# Designing a nanobody against PqqD

The target is coenzyme PQQ synthesis protein D (PqqD) from Croceibacterium atlanticum.

Target sequence: MAEGLSLREDVVACDLQGGKALLDLRTSKYIKLNETAALIWQWIGEHKTRDEMLAAMVETYDVDEAECRADIESLIGSMKEAGLIEESAA

Starting nanobody, numbered sequentially along the chain: QVKLEESGGGLVQAGGSLRLSCAASGSTDSIGSMGWFRQAPGKEREFVADIKFIGSIKYYADSVKGRFTIYRDNYKNTVYLQMNSLKPEDTAVYYCNAVTFINGEEYWGQGTQVTVSS

Every structure and every change in binding described here is a computer prediction, not a measurement.

## 1. N103D

What does N103D do in the binder's CDR3 loop? Predicted binding is essentially unchanged, so the starting design remains the baseline, the best design so far. Like the asparagine, Asp103 rests against the target's Ile31 and forms a backbone-to-backbone hydrogen bond with Lys32, in a target strand. A second hydrogen bond to that backbone disappears, apparently at little cost.

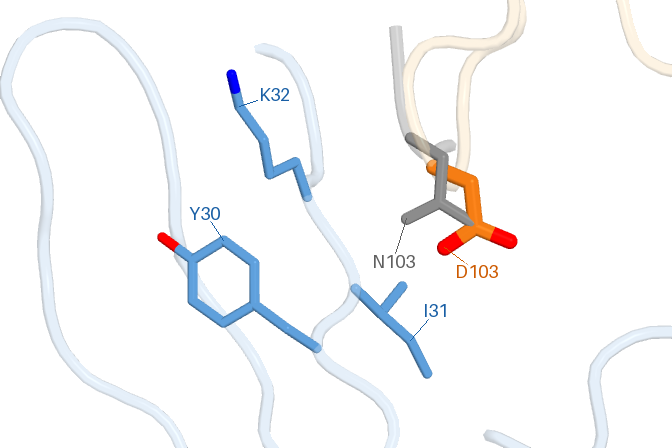
N103D is shown near the target's Tyr30, Ile31 and Lys32, with the old side chain gray, the new one orange and target residues blue. Dashes in these pictures mark polar contacts in a single prediction; a bond that most other predictions lack is treated as absent in the text.

## 2. K52R, F101W and N103D

What if K52R in CDR2 and F101W in CDR3 accompany N103D? Predicted binding is much stronger, and all three enter the baseline.

The binder's Phe101 touched the target's Ala37 and Leu75. Trp101 also reaches Leu33, Ser78, Met79 and Leu84, keeping the backbone hydrogen bond with Asn34. Binder residue 52 only grazes the target, before and after. The pose shifts: the binder's Gly55 and Ser56 gain hydrogen bonds to the target's Asp71 and Glu67, while its Ile102 leaves Ser78 and Met79. A larger ring covering more nonpolar surface is a plausible explanation, but the tryptophan's contribution is not isolated.

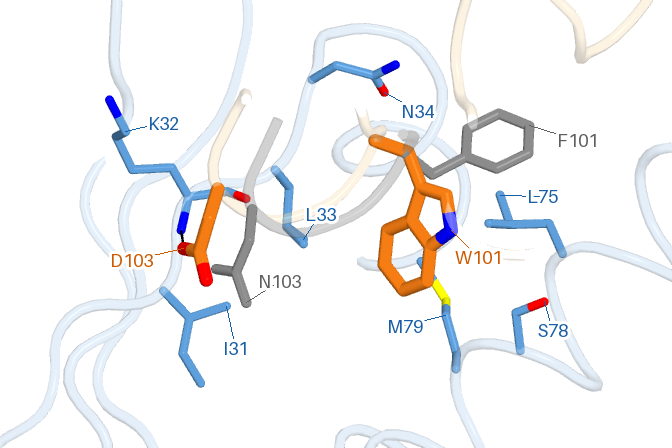
F101W and N103D are shown with the target's Ile31 to Asn34, Leu75, Ser78 and Met79.

## 3. I102F

How does the next CDR3 position respond to I102F? The mutation is predicted to impair binding severely, and the baseline stays. The binder's Ile102 lay against the target's Ile31, but with phenylalanine no reliable binding arrangement emerges. That leaves no new contacts from which to read a cause.

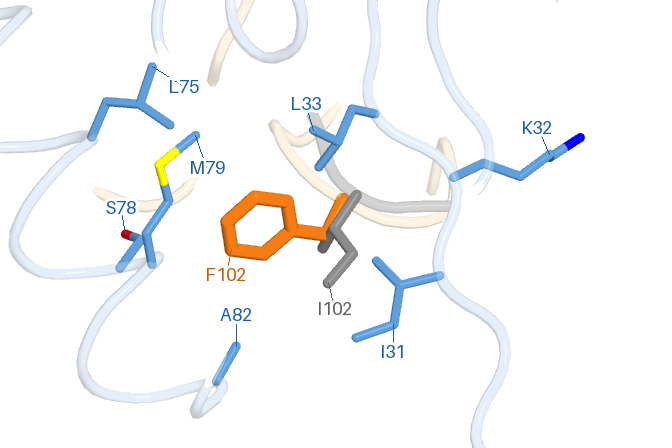
I102F is shown with target residues including Ile31, Leu33, Leu75 and Met79.

## 4. G55T

What happens when G55T adds a side chain in CDR2? It is predicted to boost binding and joins the baseline.

The binder's Gly55 offered a backbone hydrogen bond to the target's Asp71. Thr55 instead leans on Tyr61 in a target loop, and the binder's Ile54 takes over the bond to Asp71. The binder's Asp29 also trades proximity to the target's like-charged Glu81 for a hydrogen bond with Ser74. These gains may outweigh two losses, binder Ser56 with target Glu67 and binder Trp101 with target Leu33.

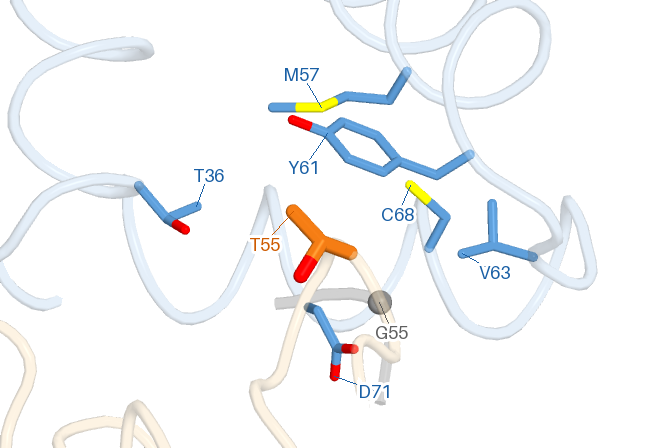
G55T is shown with target residues including Met57, Tyr61, Val63 and Asp71.

## 5. I54K

Next door in CDR2, what is the effect of I54K? Predicted binding is far weaker, so isoleucine stays. The binder's Ile54 nestled among the target's Thr36, Met57, Asp71, Ile72 and Leu75, all in helices. With lysine the binder adopts another pose, and Lys54 merely brushes the target's Ser74. Burying a charge in this largely nonpolar pocket is probably too costly, even with Asp71 nearby.

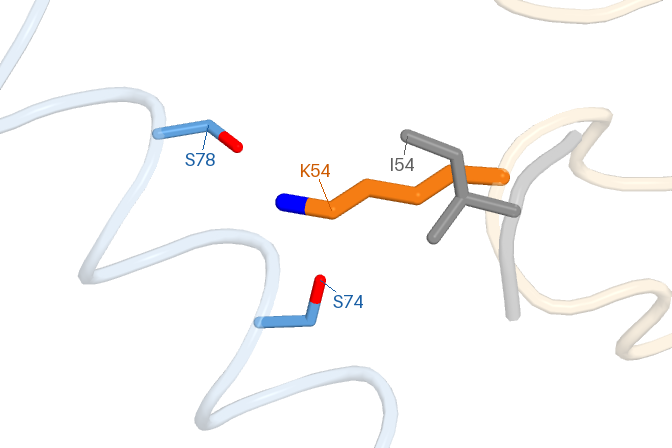
I54K is shown near the target's Ser74 and Ser78, with the old binder laid onto the new pose.

## 6. D29Y, F53G and I102F

How do D29Y, F53G and I102F fare together, one in each CDR? Predicted binding is sharply reduced, and none is kept.

In the baseline, the binder's Asp29 hydrogen-bonds to the target's Ser74, Phe53 skims target Thr36 and Asp71, and Ile102 touches target Leu33 and Ser78. The variant has no dependable pose. Tyrosine might crowd the interface, or glycine might loosen CDR2, but this step cannot assign blame to any one mutation.

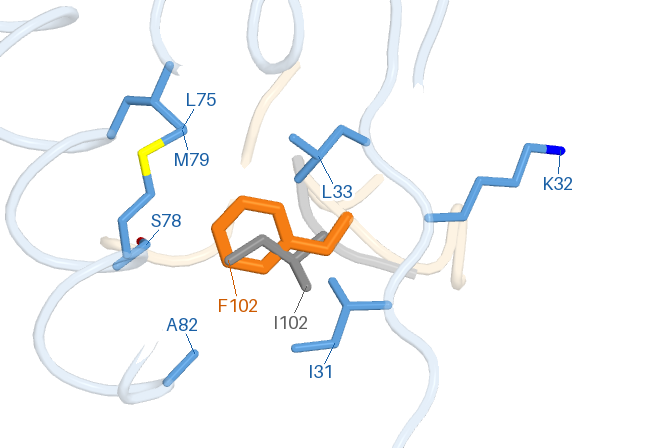
I102F is shown with target residues including Ile31, Leu33, Ser78 and Met79.

## 7. D103W

What comes of placing a large ring in CDR3 with D103W? It is predicted to diminish binding, and aspartate stays. The binder's Trp103 keeps the backbone pairing with the target's Lys32 and adds contact with Ile31, but lacks the second hydrogen bond to Lys32. Losing that bond cost little in step 1, so the contacts do not readily explain the decline. The ring may simply be too bulky beside this strand.

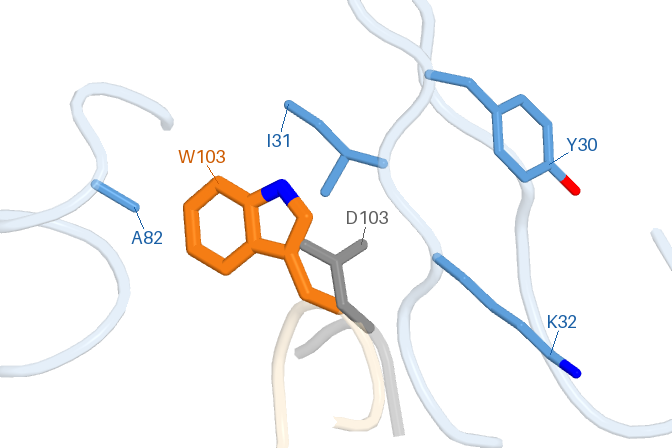
D103W is shown with the target's Tyr30, Ile31, Lys32 and Ala82.

## 8. D29S

Does shortening a CDR1 side chain with D29S matter? Predicted binding hardly moves, and the baseline is retained. The binder's Ser29 still touches the target's Ser74 but loses aspartate's hydrogen bond to it, gaining a backbone hydrogen bond to Ser78 on the same helix. One polar contact seems to substitute for another.

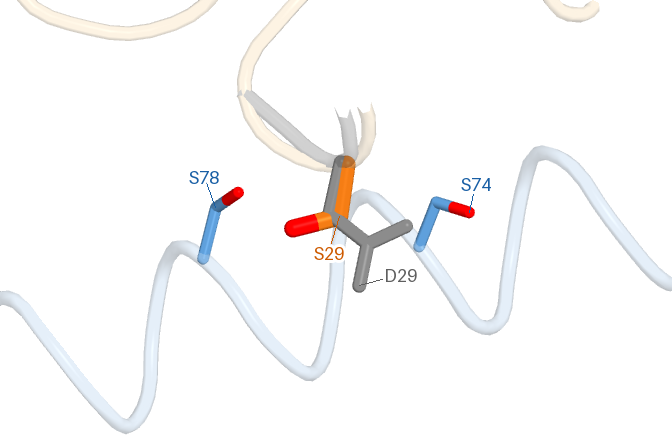
D29S is shown beside the target's Ser74 and Ser78.

## 9. I102F

What does I102F do alone on the present baseline? Predicted binding is improved, and the mutation is carried forward.

The binder's Ile102 reached only Leu33 and Ser78 of the target. Phe102 keeps both and adds Ile31, Leu75, Met79, Ala82 and Leu84, so the ring appears to fill a hydrophobic hollow between strand and helix. The same mutation fared badly in step 3, where the sequence differed only in having Gly55. Its benefit thus seems to depend on Thr55, perhaps through how the binder sits. The drop in step 6 now points toward D29Y, F53G or their interplay with Phe102.

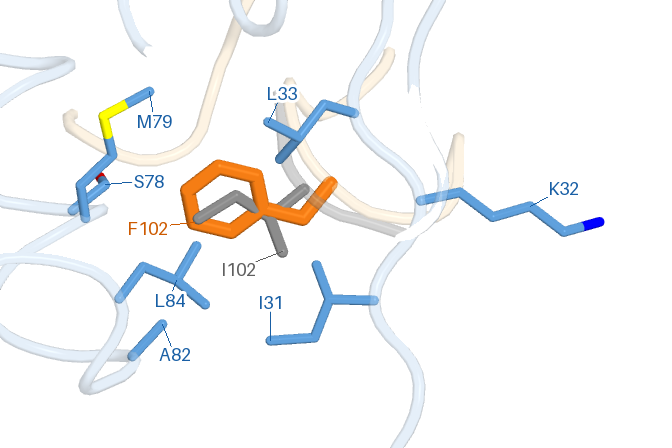
I102F is shown with target residues including Ile31, Leu33, Met79, Ala82 and Leu84.

## 10. D29S, S30R and E105Q

What follows when D29S and S30R in CDR1 are combined with E105Q in CDR3? Predicted binding stays about level, and none is adopted.

The binder's residue 29 exchanges its hydrogen bond to the target's Ser74 for an additional one to Ser78. Binder residue 30 scarcely reaches Ser78 in either form, and residue 105 has no lasting target contact. The binder's framework Asn74 gains contact with the target's Glu67. All three mutations make the binder more positive, but they probably lie too far toward the periphery to matter.

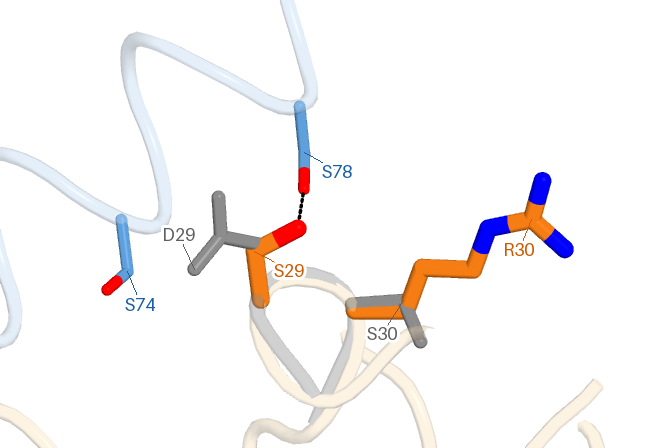
D29S and S30R are shown near the target's Ser74 and Ser78.

## 11. D29S

How does D29S behave by itself now that the binder carries Phe102? Again, predicted binding is about the same, and Asp29 stays. Both residues touch the target's Ser74 and make a backbone hydrogen bond to Ser78, while the other hydrogen bond moves from Ser74 to Ser78. Either small polar side chain seems to suit this polar stretch of helix.

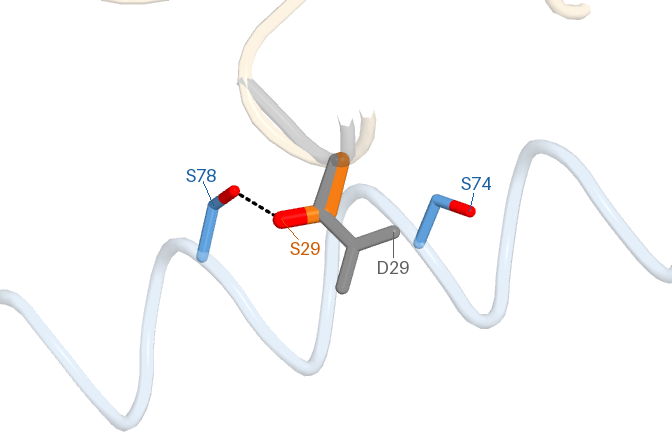
D29S is shown with the target's Ser74 and Ser78.

## 12. S30R

And what about S30R on its own? It makes no appreciable difference to predicted binding and is not kept. Although much longer than serine and positively charged, the binder's Arg30 still has only glancing contact with the target's Ser78. It likely lacks a partner that could make use of its charge.

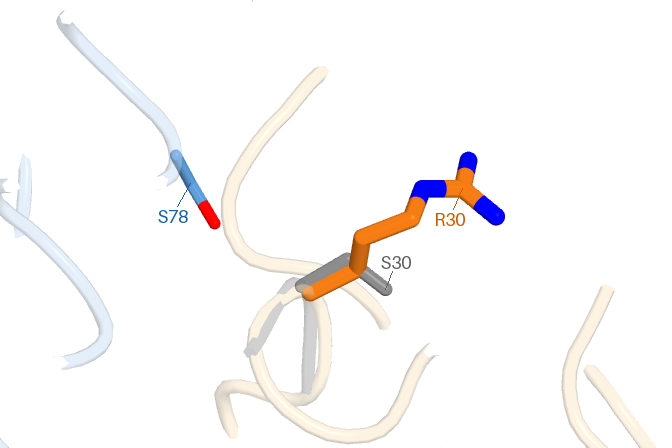
S30R is shown near the target's Ser78.

## 13. I57V

What is the effect of trimming one carbon in CDR2 with I57V? Predicted binding is practically unchanged, leaving the baseline as it is. The binder's Val57 lies against the target's Tyr61 just as Ile57 did. Both are branched and nonpolar, and the shorter one appears sufficient for this contact.

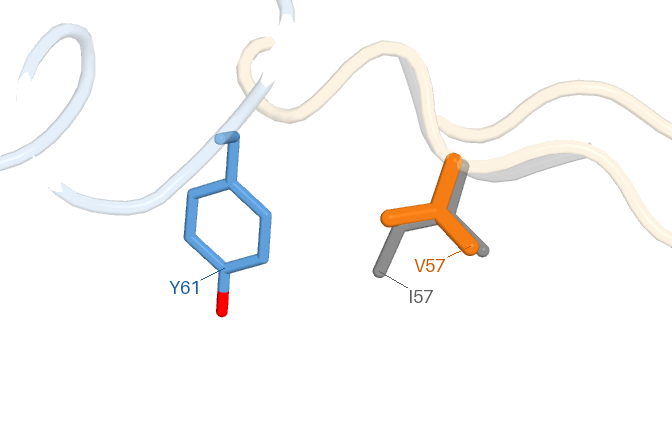
I57V is shown next to the target's Tyr61.

## 14. D103P

How does CDR3 take to D103P? The mutation is predicted to diminish binding greatly, and it is discarded.

The binder's Asp103 hydrogen-bonded to the backbone of the target's Lys32, whereas Pro103 holds no stable contact. The backbone bond between binder Trp101 and target Asn34 vanishes too. Proline has no amide hydrogen to donate and restricts backbone shape, so it probably disrupts the pairing of CDR3 along the target strand.

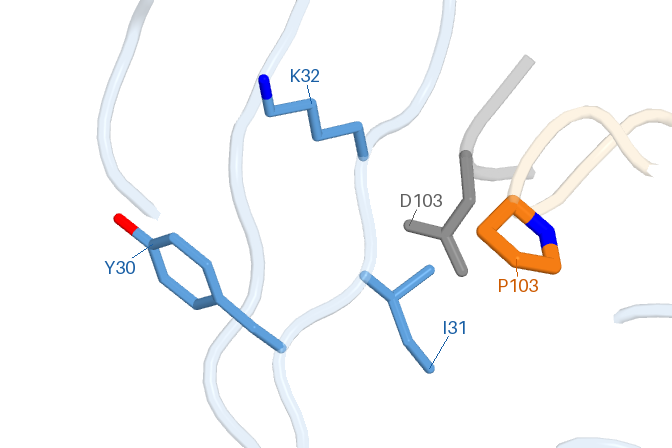
D103P is shown with the target's Tyr30, Ile31 and Lys32.

## 15. I54M

Back in CDR2, what does I54M do? Predicted binding is comparable, so Ile54 remains. The binder's Met54 preserves the contacts with the target's Thr36, Met57, Asp71, Ile72 and Leu75, along with the backbone hydrogen bond to Asp71, and extends to Ile40. Set beside the lysine of step 5, this suggests that the pocket needs nonpolar character more than one exact shape.

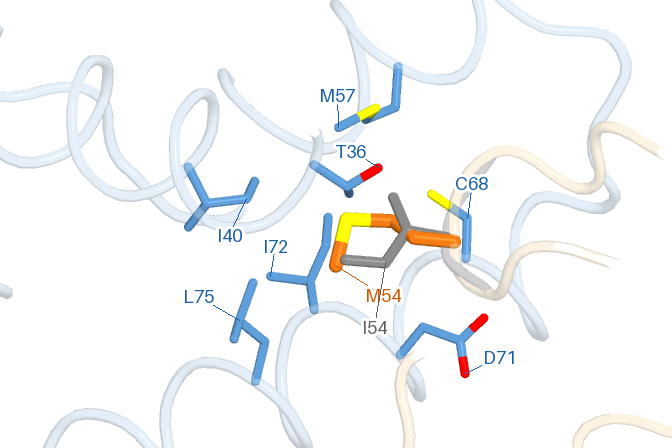
I54M is shown with target residues including Thr36, Ile40, Met57, Ile72 and Leu75.

## 16. D103I

What happens when D103I puts a branched, nonpolar side chain in CDR3? Predicted binding shows no real change, and Asp103 is retained.

The binder's Ile103 keeps the backbone pairing with the target's Lys32, loses the second hydrogen bond, and lies along Lys32, Leu33 and Asn34. Meanwhile the binder's Phe102 loses touch with the target's Leu75, Met79 and Leu84. The gains and losses may cancel.

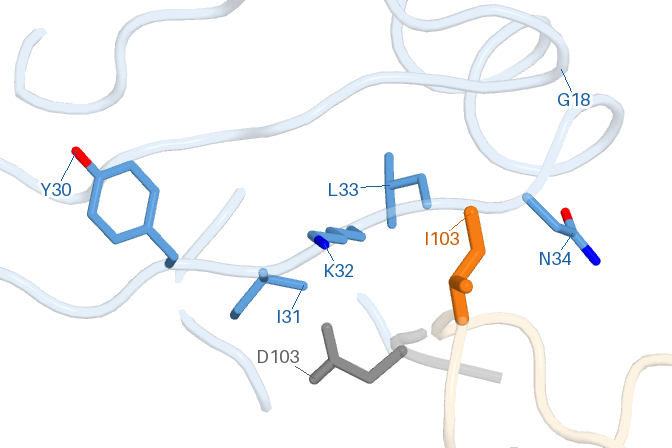
D103I is shown with target residues including Ile31, Lys32, Leu33 and Asn34.

## What the predictions favor against PqqD

The best design comes from step 9 and carries K52R, G55T, F101W, I102F and N103D. Its predicted binding is far stronger than that of the starting nanobody, and its interface is modelled with confidence.

Final sequence: QVKLEESGGGLVQAGGSLRLSCAASGSTDSIGSMGWFRQAPGKEREFVADIRFITSIKYYADSVKGRFTIYRDNYKNTVYLQMNSLKPEDTAVYYCNAVTWFDGEEYWGQGTQVTVSS

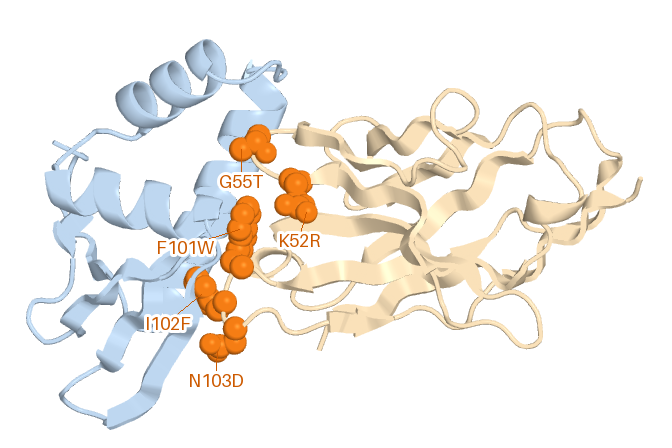
The whole final complex is shown with the target pale blue, the binder pale orange and the side chains that differ from the start as orange spheres.

In CDR3, the predictions favor aromatic side chains on an intact backbone pairing. The binder's Trp101 covers the target's Thr36, Ala37 and Leu75 and bonds to the backbone of Asn34. Binder Phe102 fills the hollow around target Ile31, Leu33, Met79 and Leu84, though it helps only with Thr55 present. Binder position 103 pairs with the target's Lys32 and accepts aspartate, asparagine or isoleucine.

In CDR2, they favor isoleucine or methionine at position 54, in the pocket lined by the target's Met57, Ile72 and Leu75. Threonine at binder position 55 and isoleucine or valine at 57 suit the target's Tyr61. The binder's framework Arg72 forms salt bridges with the target's Glu67 and Asp71 in both the starting and final designs, though its importance is untested. In CDR1, aspartate or serine serves at position 29, and position 30 seems to matter little.

The predictions argue against lysine at binder position 54, proline or tryptophan at 103, and the combination of Tyr29 and Gly53 with Phe102.